Interviewer: The target is an HMA domain-containing protein from Mucilaginibacter, possibly a single domain of it: MIEIFKTNVENERQAKSLLVLLHQHFSSTEINFDLDDCDRILRVKGEKFCSLNIIKILADKGFECQALE

The starting binder is an antibody Fv: VH: QVQLQQSGDDLVKPGASVKLSCKASGYTFTNYLIDWIKQRPGQGLEWIGRINPKFGSVYYNEIFKGKATLTVDISSSTAYIQLSSLSSEDSAVYFCARENPNTYTLDYWGQGTSVTVSS VL: DIQMTQSPASLSASVGETVTITCRTSGDIDDFLAWYQQKQGKSPQLLVYNADELADGVPSRFSGSGSVTQYTLKISSLQPEDFGNYYCQHSLGQLYTFGGGTKVEIK

Co-folded model of the target and the binder:
Amino acid sequence: MIEIFKTNVENERQAKSLLVLLHQHFSSTEINFDLDDCDRILRVKGEKFCSLNIIKILADKGFECQALE
Amino acid sequence: QVQLQQSGDDLVKPGASVKLSCKASGYTFTNYLIDWIKQRPGQGLEWIGRINPKFGSVYYNEIFKGKATLTVDISSSTAYIQLSSLSSEDSAVYFCARENPNTYTLDYWGQGTSVTVSS
Amino acid sequence: DIQMTQSPASLSASVGETVTITCRTSGDIDDFLAWYQQKQGKSPQLLVYNADELADGVPSRFSGSGSVTQYTLKISSLQPEDFGNYYCQHSLGQLYTFGGGTKVEIK
Repeated sequence: MIEIFKTNVENERQAKSLLVLLHQHFSSTEINFDLDDCDRILRVKGEKFCSLNIIKILADKGFECQALE
Repeated sequence: QVQLQQSGDDLVKPGASVKLSCKASGYTFTNYLIDWIKQRPGQGLEWIGRINPKFGSVYYNEIFKGKATLTVDISSSTAYIQLSSLSSEDSAVYFCARENPNTYTLDYWGQGTSVTVSS
Repeated sequence: DIQMTQSPASLSASVGETVTITCRTSGDIDDFLAWYQQKQGKSPQLLVYNADELADGVPSRFSGSGSVTQYTLKISSLQPEDFGNYYCQHSLGQLYTFGGGTKVEIK
């Protein structure tokens, strides 16, 4: 499955920190940011992940995260 | 002027609970995180956890789960820590600090609140 | 969990000397490291973030360096107001960890 999220992540250092954390929770997923997109897109592809857990992880680090279609 | 003003020192009995406050001013409260740090007399700094005031989202250091509860009141720009089932090991100074979400650093600290658990 | 080992635990130096404090980590923390100064009876203050960037208002005699698992705080030309305790902290991931601290005494 693939989930796409709108975020307020602003730079590569923030994204790098979040990717380390997300990979620790979802080790068999492909995860990347598209920070050139105006919505600062987070893309997650894999078999076992929960959108609510992803949203909570970002919120715990101070970031907004909203699932898109 | 960014300021974190903490509540006054407390003397409490074993087994009781205490709730400490940290009133923020000089910045937009919901744009920054609030961290809590414990320091026992003559000891180093121990990170308790972090709360995002915007969402109320909390992350605890595992050793403080069940001991500490972090909350906020956005309308008063105040963060709280509640410490339960107090024992002598809980006697410490408790700091609140503002965390910059861009650097993950604690750029402004409260003055600390001393909690003394007496028998 | 990433372990932090800070050394030395204490040091004594004269005004004008250069001192170094080291923080070692059990895993790569990707320069997500900060240094704090705590003077006796006071709250900690941020000195360095991102391993080597000075916080606003911090004198240039303070400098941070290092990478991966070993980081250093250097105090050049030690001043009387520099004595106190120093702590490193990593902020990679959810759990933040402080080093054990270094007490700097000025003779």

Where do they meet?

Designer: Every structure and change in binding here is computed, not measured in a lab. HC and LC mark the binder's heavy and light chains, each numbered sequentially.

The site spans two helical stretches of the target and their adjoining loops. On the first helix, LC Phe32 lies against target Arg13 and Ser17, LC Asp30 forms a salt bridge with target Lys16, and HC Asn102 hydrogen-bonds to target Gln14. Around the end of the second, CDR-H2 meets target Ala59, Asp60 and Glu64, while CDR-L3 hydrogen-bonds to target Lys61.

Interviewer: What does HC p.Pro101Lys do, in CDR-H3?

Designer: Predicted binding is improved, and this design becomes the current lead. The proline only grazes target Gln14, Lys61 and Phe63. Lysine rests against target Phe63 and hydrogen-bonds to the backbone of target Gly62, although HC Phe55 loses contact with target Ala59. The gain may come from better packing, or from freeing the loop of proline's rigid ring.

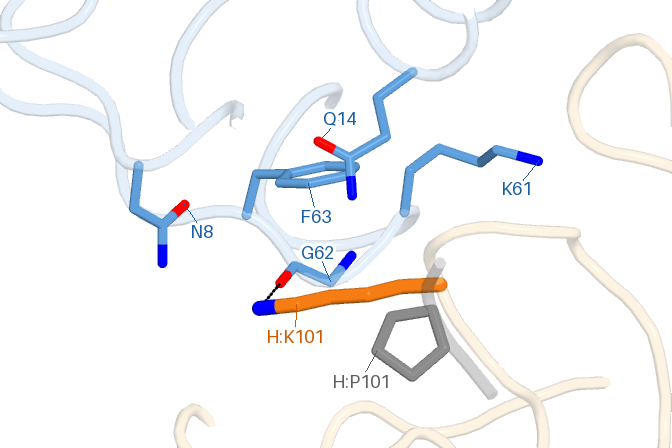
HC p.Pro101Lys, with the old side chain in gray, the new one in orange, and target residues including Gln14, Gly62 and Phe63 in blue. Dashes in these pictures mark polar contacts in a single prediction; the text counts only contacts that most of the models share.

Interviewer: And HC p.Val58Asn, in CDR-H2?

Designer: Predicted binding is essentially unchanged, so valine stays. In the current lead, valine just brushes target Lys56 and Asp60. Asparagine hydrogen-bonds to target Lys56, but through its backbone, so the polar side chain probably adds little.

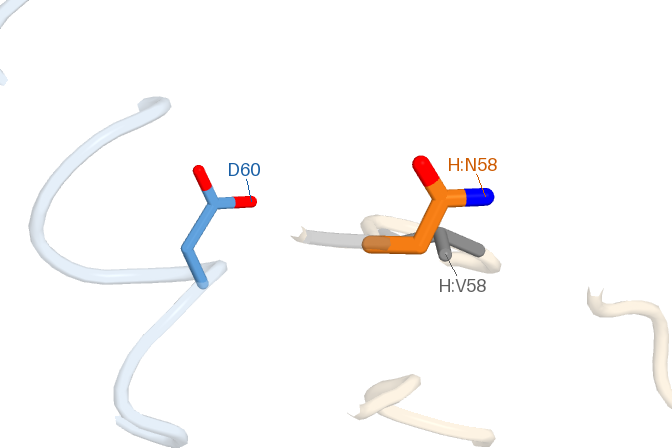
HC p.Val58Asn beside target Asp60.

Interviewer: How does LC p.Phe32Tyr fare, in CDR-L1?

Designer: The calculation has no real preference, and phenylalanine stays. Tyrosine keeps the ring against target Arg13 and Ser17 and adds a hydrogen bond to that arginine's backbone. Elsewhere, HC Phe55 regains target Ala59 and LC Gln94 bonds to target Asp60, while LC Asn50 stops packing against target Arg13. These shifts bring no clear net benefit.

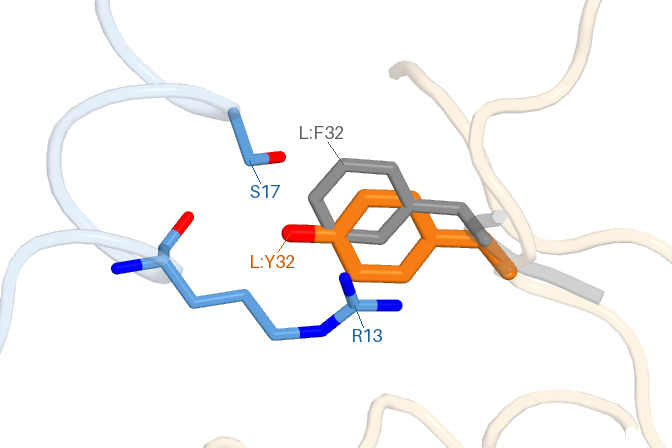
LC p.Phe32Tyr with target Arg13 and Ser17.

Interviewer: What about an acid there, LC p.Phe32Glu?

Designer: It is strongly disfavored by the calculation and is dropped. Glutamate might seem a natural partner for target Arg13, but the complex cannot be modelled reliably, so its contacts are unknown. A likely cost is losing the flat ring that lies against target Arg13 and Ser17.

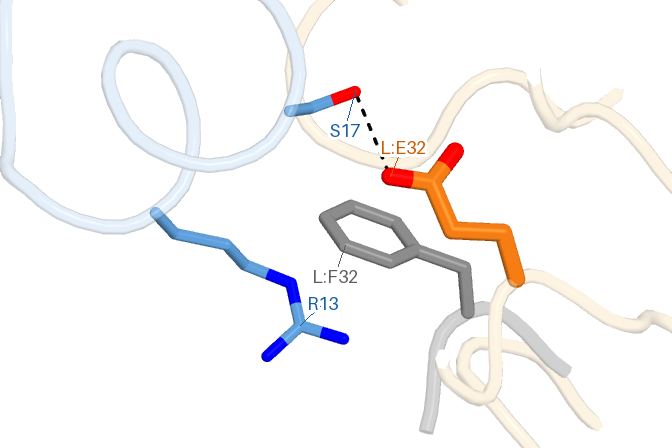
LC p.Phe32Glu, shown with target Arg13 and Ser17.

Interviewer: And a hydrophobic replacement, LC p.Phe32Ile?

Designer: Predicted binding is greatly reduced, so phenylalanine remains. Again there is no trustworthy arrangement to inspect. Since tyrosine is tolerated while glutamate and isoleucine are not, the surface at target Arg13 and Ser17 seems to need an aromatic ring, whose broad face a branched side chain cannot supply.

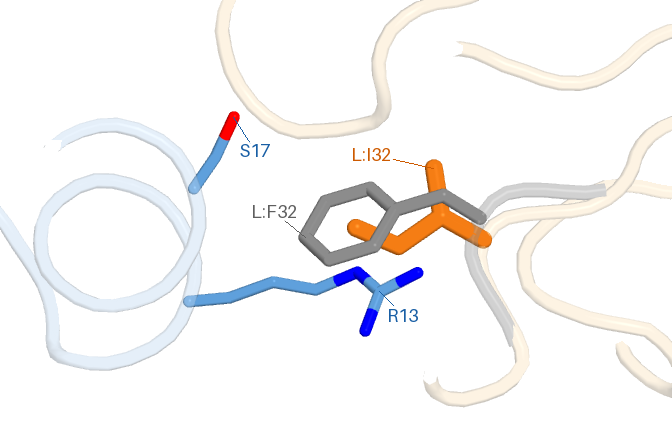
LC p.Phe32Ile laid onto the earlier design's pose, with target Arg13 and Ser17.

Interviewer: Back in CDR-H3, what happens with HC p.Tyr104Phe?

Designer: The predicted effect is positive, and the mutation joins HC Lys101 in the current lead. Tyrosine contacts target Ser17 and Lys61; phenylalanine keeps both and adds target Gln14 and Phe63. The backbone of LC Asp30 also gains a hydrogen bond to target Arg13. Burying a hydroxyl without a partner is costly, so removing it may let the ring settle more comfortably.

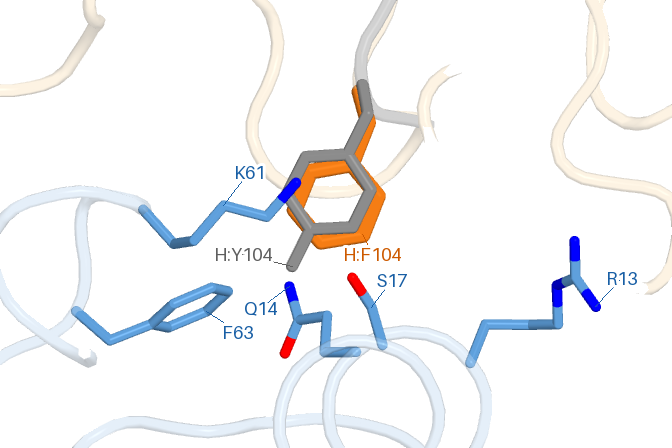
HC p.Tyr104Phe among target Arg13, Gln14, Ser17, Lys61 and Phe63.

Interviewer: What comes of HC p.Val58Ile?

Designer: The predicted effect is neutral, and it is not kept. Both residues only skim target Lys56 and Asp60, though neighboring HC Ser57 gains a hydrogen bond to that aspartate's backbone. With asparagine also neutral, this side chain looks peripheral.

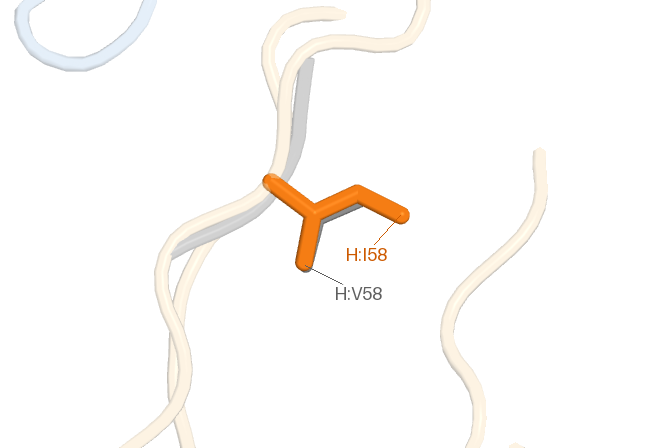
HC p.Val58Ile, with no target residue near enough to be drawn.

Interviewer: How about HC p.Leu33Glu, in CDR-H1?

Designer: The predicted effect is strongly negative, so leucine stays. Leucine sits against target Lys61 and Gly62. Glutamate instead forms a salt bridge with that lysine, as does HC Glu99, and LC Phe32 picks up target Lys16. However, CDR-H2 loosens: HC Arg50 loses its bond to the backbone of target Asp60, HC Phe55 leaves target Glu64, and HC Ser57 leaves target Ala59. The new charge pairs apparently cannot repay the lost packing and the cost of taking a carboxylate out of water.

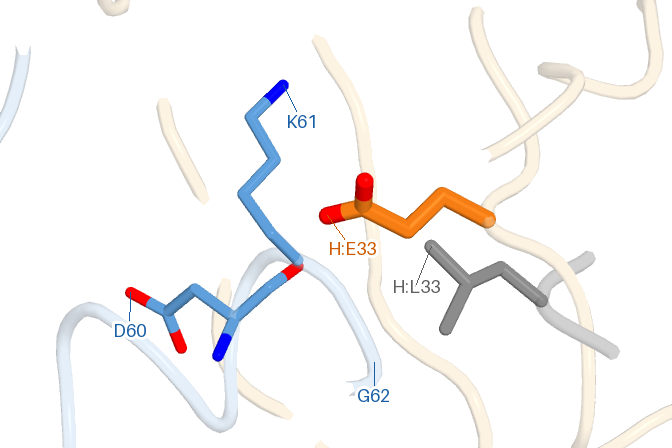
HC p.Leu33Glu near target Asp60, Lys61 and Gly62.

Interviewer: What does HC p.Asn52Gln do, in CDR-H2?

Designer: It leaves predicted binding about the same, and asparagine is retained. The longer amide hydrogen-bonds to the target backbone at Gly62 instead of Ala59, and LC Tyr96 gains packing against target Lys61. One backbone partner seems about as useful as the other.

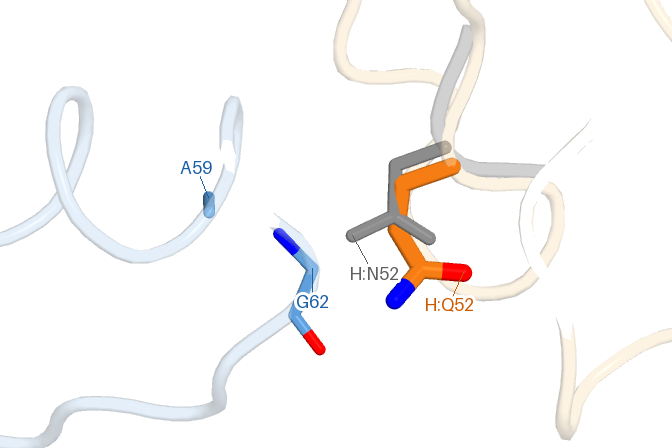
HC p.Asn52Gln with target Ala59 and Gly62.

Interviewer: And HC p.Leu33Tyr?

Designer: The calculation heavily disfavors this design, and it is set aside. Leucine fits against target Lys61 and Gly62, whereas the tyrosine variant has no dependable placement on the target. The ring may be too bulky; together with glutamate, it suggests a position sensitive to both shape and polarity.

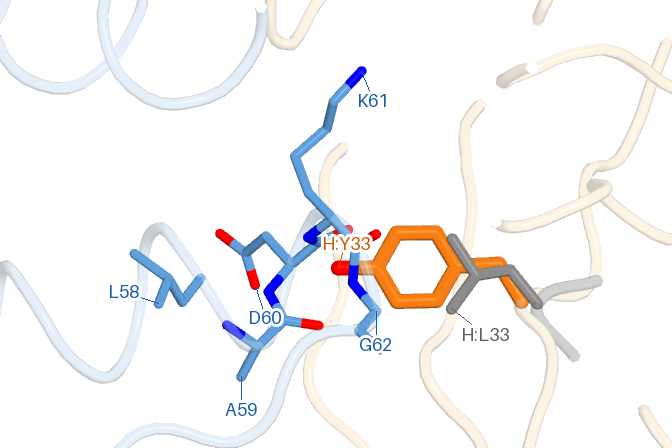
HC p.Leu33Tyr laid onto the earlier design's pose, with target Leu58 through Gly62.

Interviewer: What about LC p.Asp31Glu, in CDR-L1?

Designer: Predicted binding is unchanged, so aspartate stays. Either residue hydrogen-bonds to target Arg13 through its own backbone, which probably explains why lengthening the acidic side chain matters little.

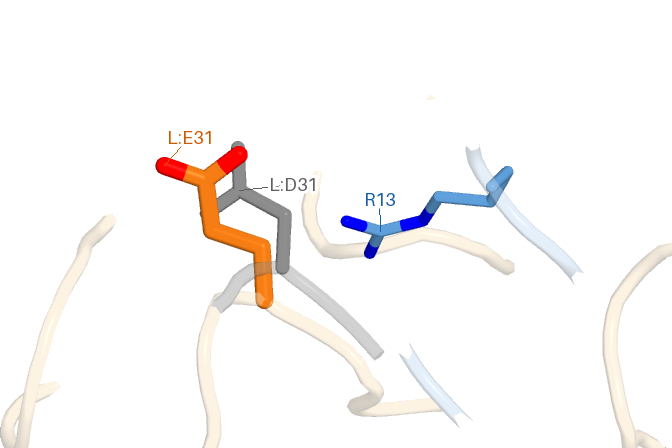
LC p.Asp31Glu beside target Arg13.

Interviewer: How does HC p.Lys101Ile compare?

Designer: It is neither favored nor disfavored, and lysine carries forward. In these models, both residues lean on target Phe63 and use their backbone to hydrogen-bond to target Gln14. The positive charge therefore looks dispensable. The earlier gain over proline more plausibly reflects packing or backbone geometry.

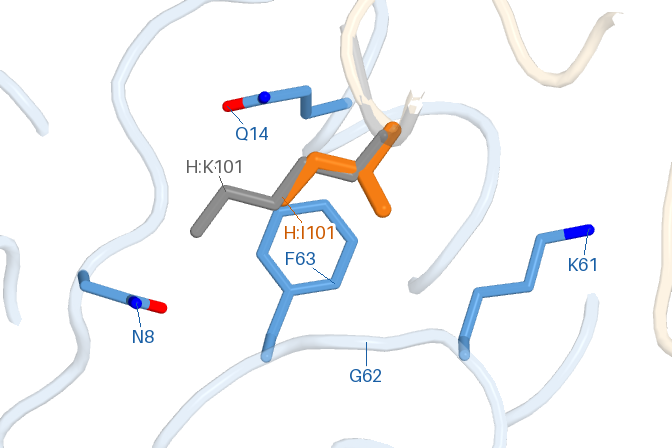
HC p.Lys101Ile with target Gln14, Lys61, Gly62 and Phe63.

Interviewer: What does LC p.Phe32Tyr do now that HC Phe104 is present?

Designer: Once more the predicted effect is neutral, and the current lead stands. The ring still covers target Arg13 and Ser17, and tyrosine now hydrogen-bonds to the backbone of both. Those bonds may merely replace ones made with water, leaving the ring as the useful part.

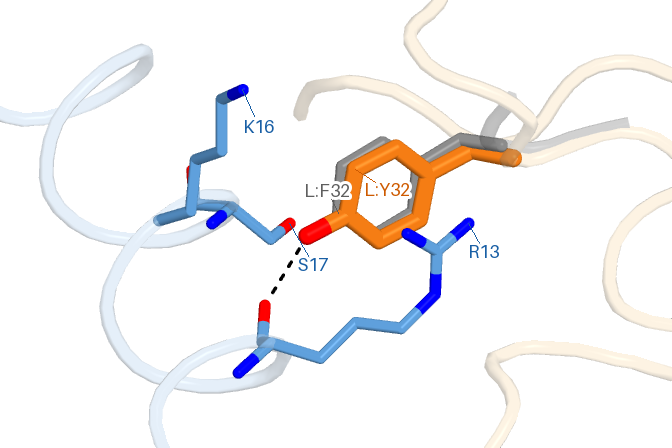
LC p.Phe32Tyr with target Arg13, Lys16 and Ser17.

Interviewer: And HC p.Asn102Val, in CDR-H3?

Designer: Predicted binding is reduced, so asparagine stays. Its hydrogen bond to target Gln14 disappears, and valine makes only glancing contact with target Glu10, Asn11 and Gln14. This polar patch likely suits an amide better than a side chain unable to hydrogen-bond.

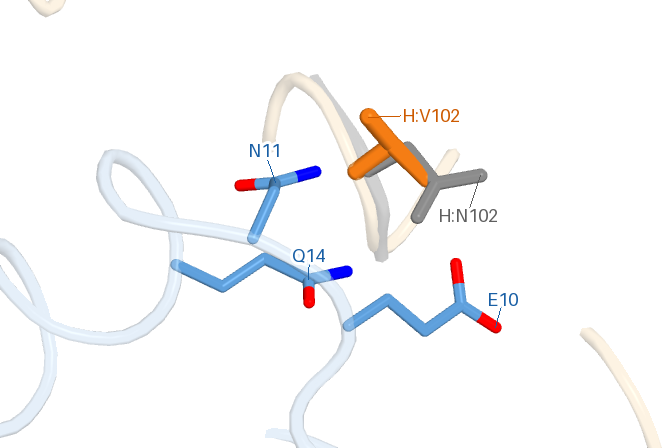
HC p.Asn102Val near target Glu10, Asn11 and Gln14.

Interviewer: In CDR-L3, what about LC p.Gln94Val?

Designer: That design is disfavored by the calculation and is not kept. Glutamine touches both target Leu21 and Lys61, while the shorter valine keeps only the lysine. HC Ser57 also loses its packing against target Ala59. HC Arg50 no longer sits near the like charge of target Lys61, but that relief seems too small to offset the lost reach.

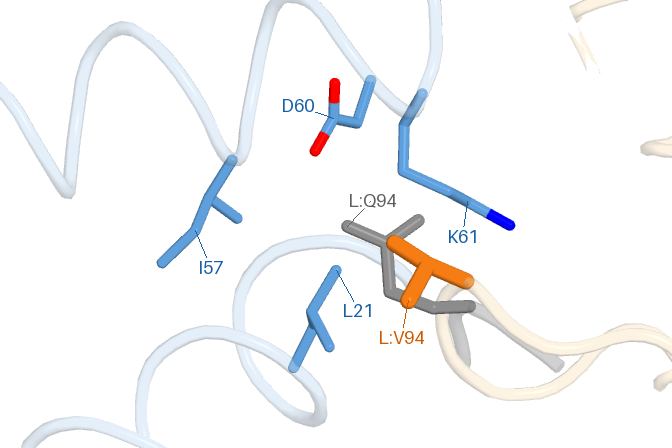
LC p.Gln94Val with target Leu21, Ile57, Asp60 and Lys61.

Interviewer: What happens with LC p.Ser91Leu, in the same loop?

Designer: The calculation favors it, and it enters the current lead. Serine and leucine alike scarcely reach target Lys61. The visible change is at HC Phe104, which gains target Arg13 and gives up target Ser17, Lys61 and Phe63. Leucine may reshape the packing between the binder's loops, but the contacts do not explain the improvement.

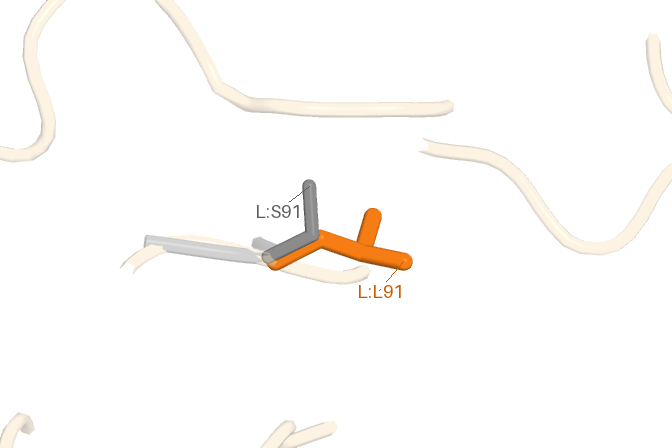
LC p.Ser91Leu, with no target residue close enough to be shown.

Interviewer: Which design comes out best overall?

Designer: The one carrying HC p.Pro101Lys + HC p.Tyr104Phe + LC p.Ser91Leu. Its predicted binding is greatly improved over the start, though confidence in the modelled interface is only moderate.

Its sequence is: VH: QVQLQQSGDDLVKPGASVKLSCKASGYTFTNYLIDWIKQRPGQGLEWIGRINPKFGSVYYNEIFKGKATLTVDISSSTAYIQLSSLSSEDSAVYFCARENKNTFTLDYWGQGTSVTVSS VL: DIQMTQSPASLSASVGETVTITCRTSGDIDDFLAWYQQKQGKSPQLLVYNADELADGVPSRFSGSGSVTQYTLKISSLQPEDFGNYYCQHLLGQLYTFGGGTKVEIK

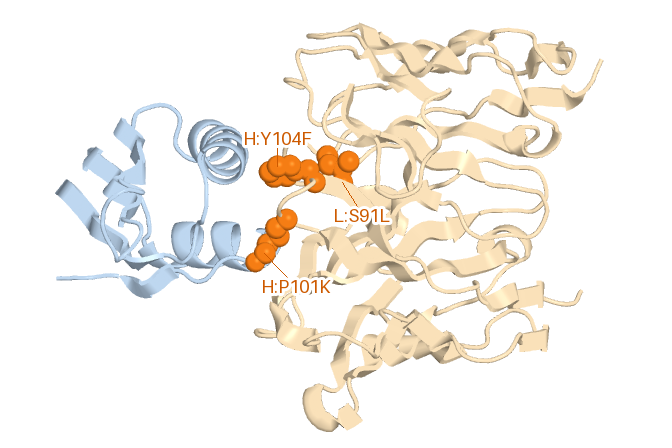
The whole final complex, with the target in pale blue, the binder in pale orange, and side chains that differ from the start as orange spheres.

Interviewer: So what does this target want from a binder?

Designer: The predictions favor an aromatic ring at LC position 32, against target Arg13 and Ser17, and leucine at HC position 33, against target Lys61 and Gly62. The largest predicted losses occur at these two positions. In CDR-H3, they favor lysine or isoleucine at HC position 101 to pack against target Phe63, a hydrogen-bonding asparagine at 102 for target Gln14, and phenylalanine over tyrosine at 104. In CDR-L3, they prefer glutamine's reach toward target Leu21 at LC position 94, and leucine at 91, perhaps for an indirect reason.

Salt bridges from HC Lys54 to target Glu64 and from LC Asp30 to target Lys16 flank the modelled interface, though no mutation tests their worth. The substitutions at HC positions 52 and 58 and LC position 31, where hydrogen bonds involve backbone atoms, make little difference.

The predictions argue against removing the ring of LC Phe32, replacing HC Leu33 with an acid or a bulky ring, and putting valine in place of HC Asn102 or LC Gln94. On this surface, they favor preserving close packing and existing polar contacts over adding a salt bridge or hydrogen bond for its own sake.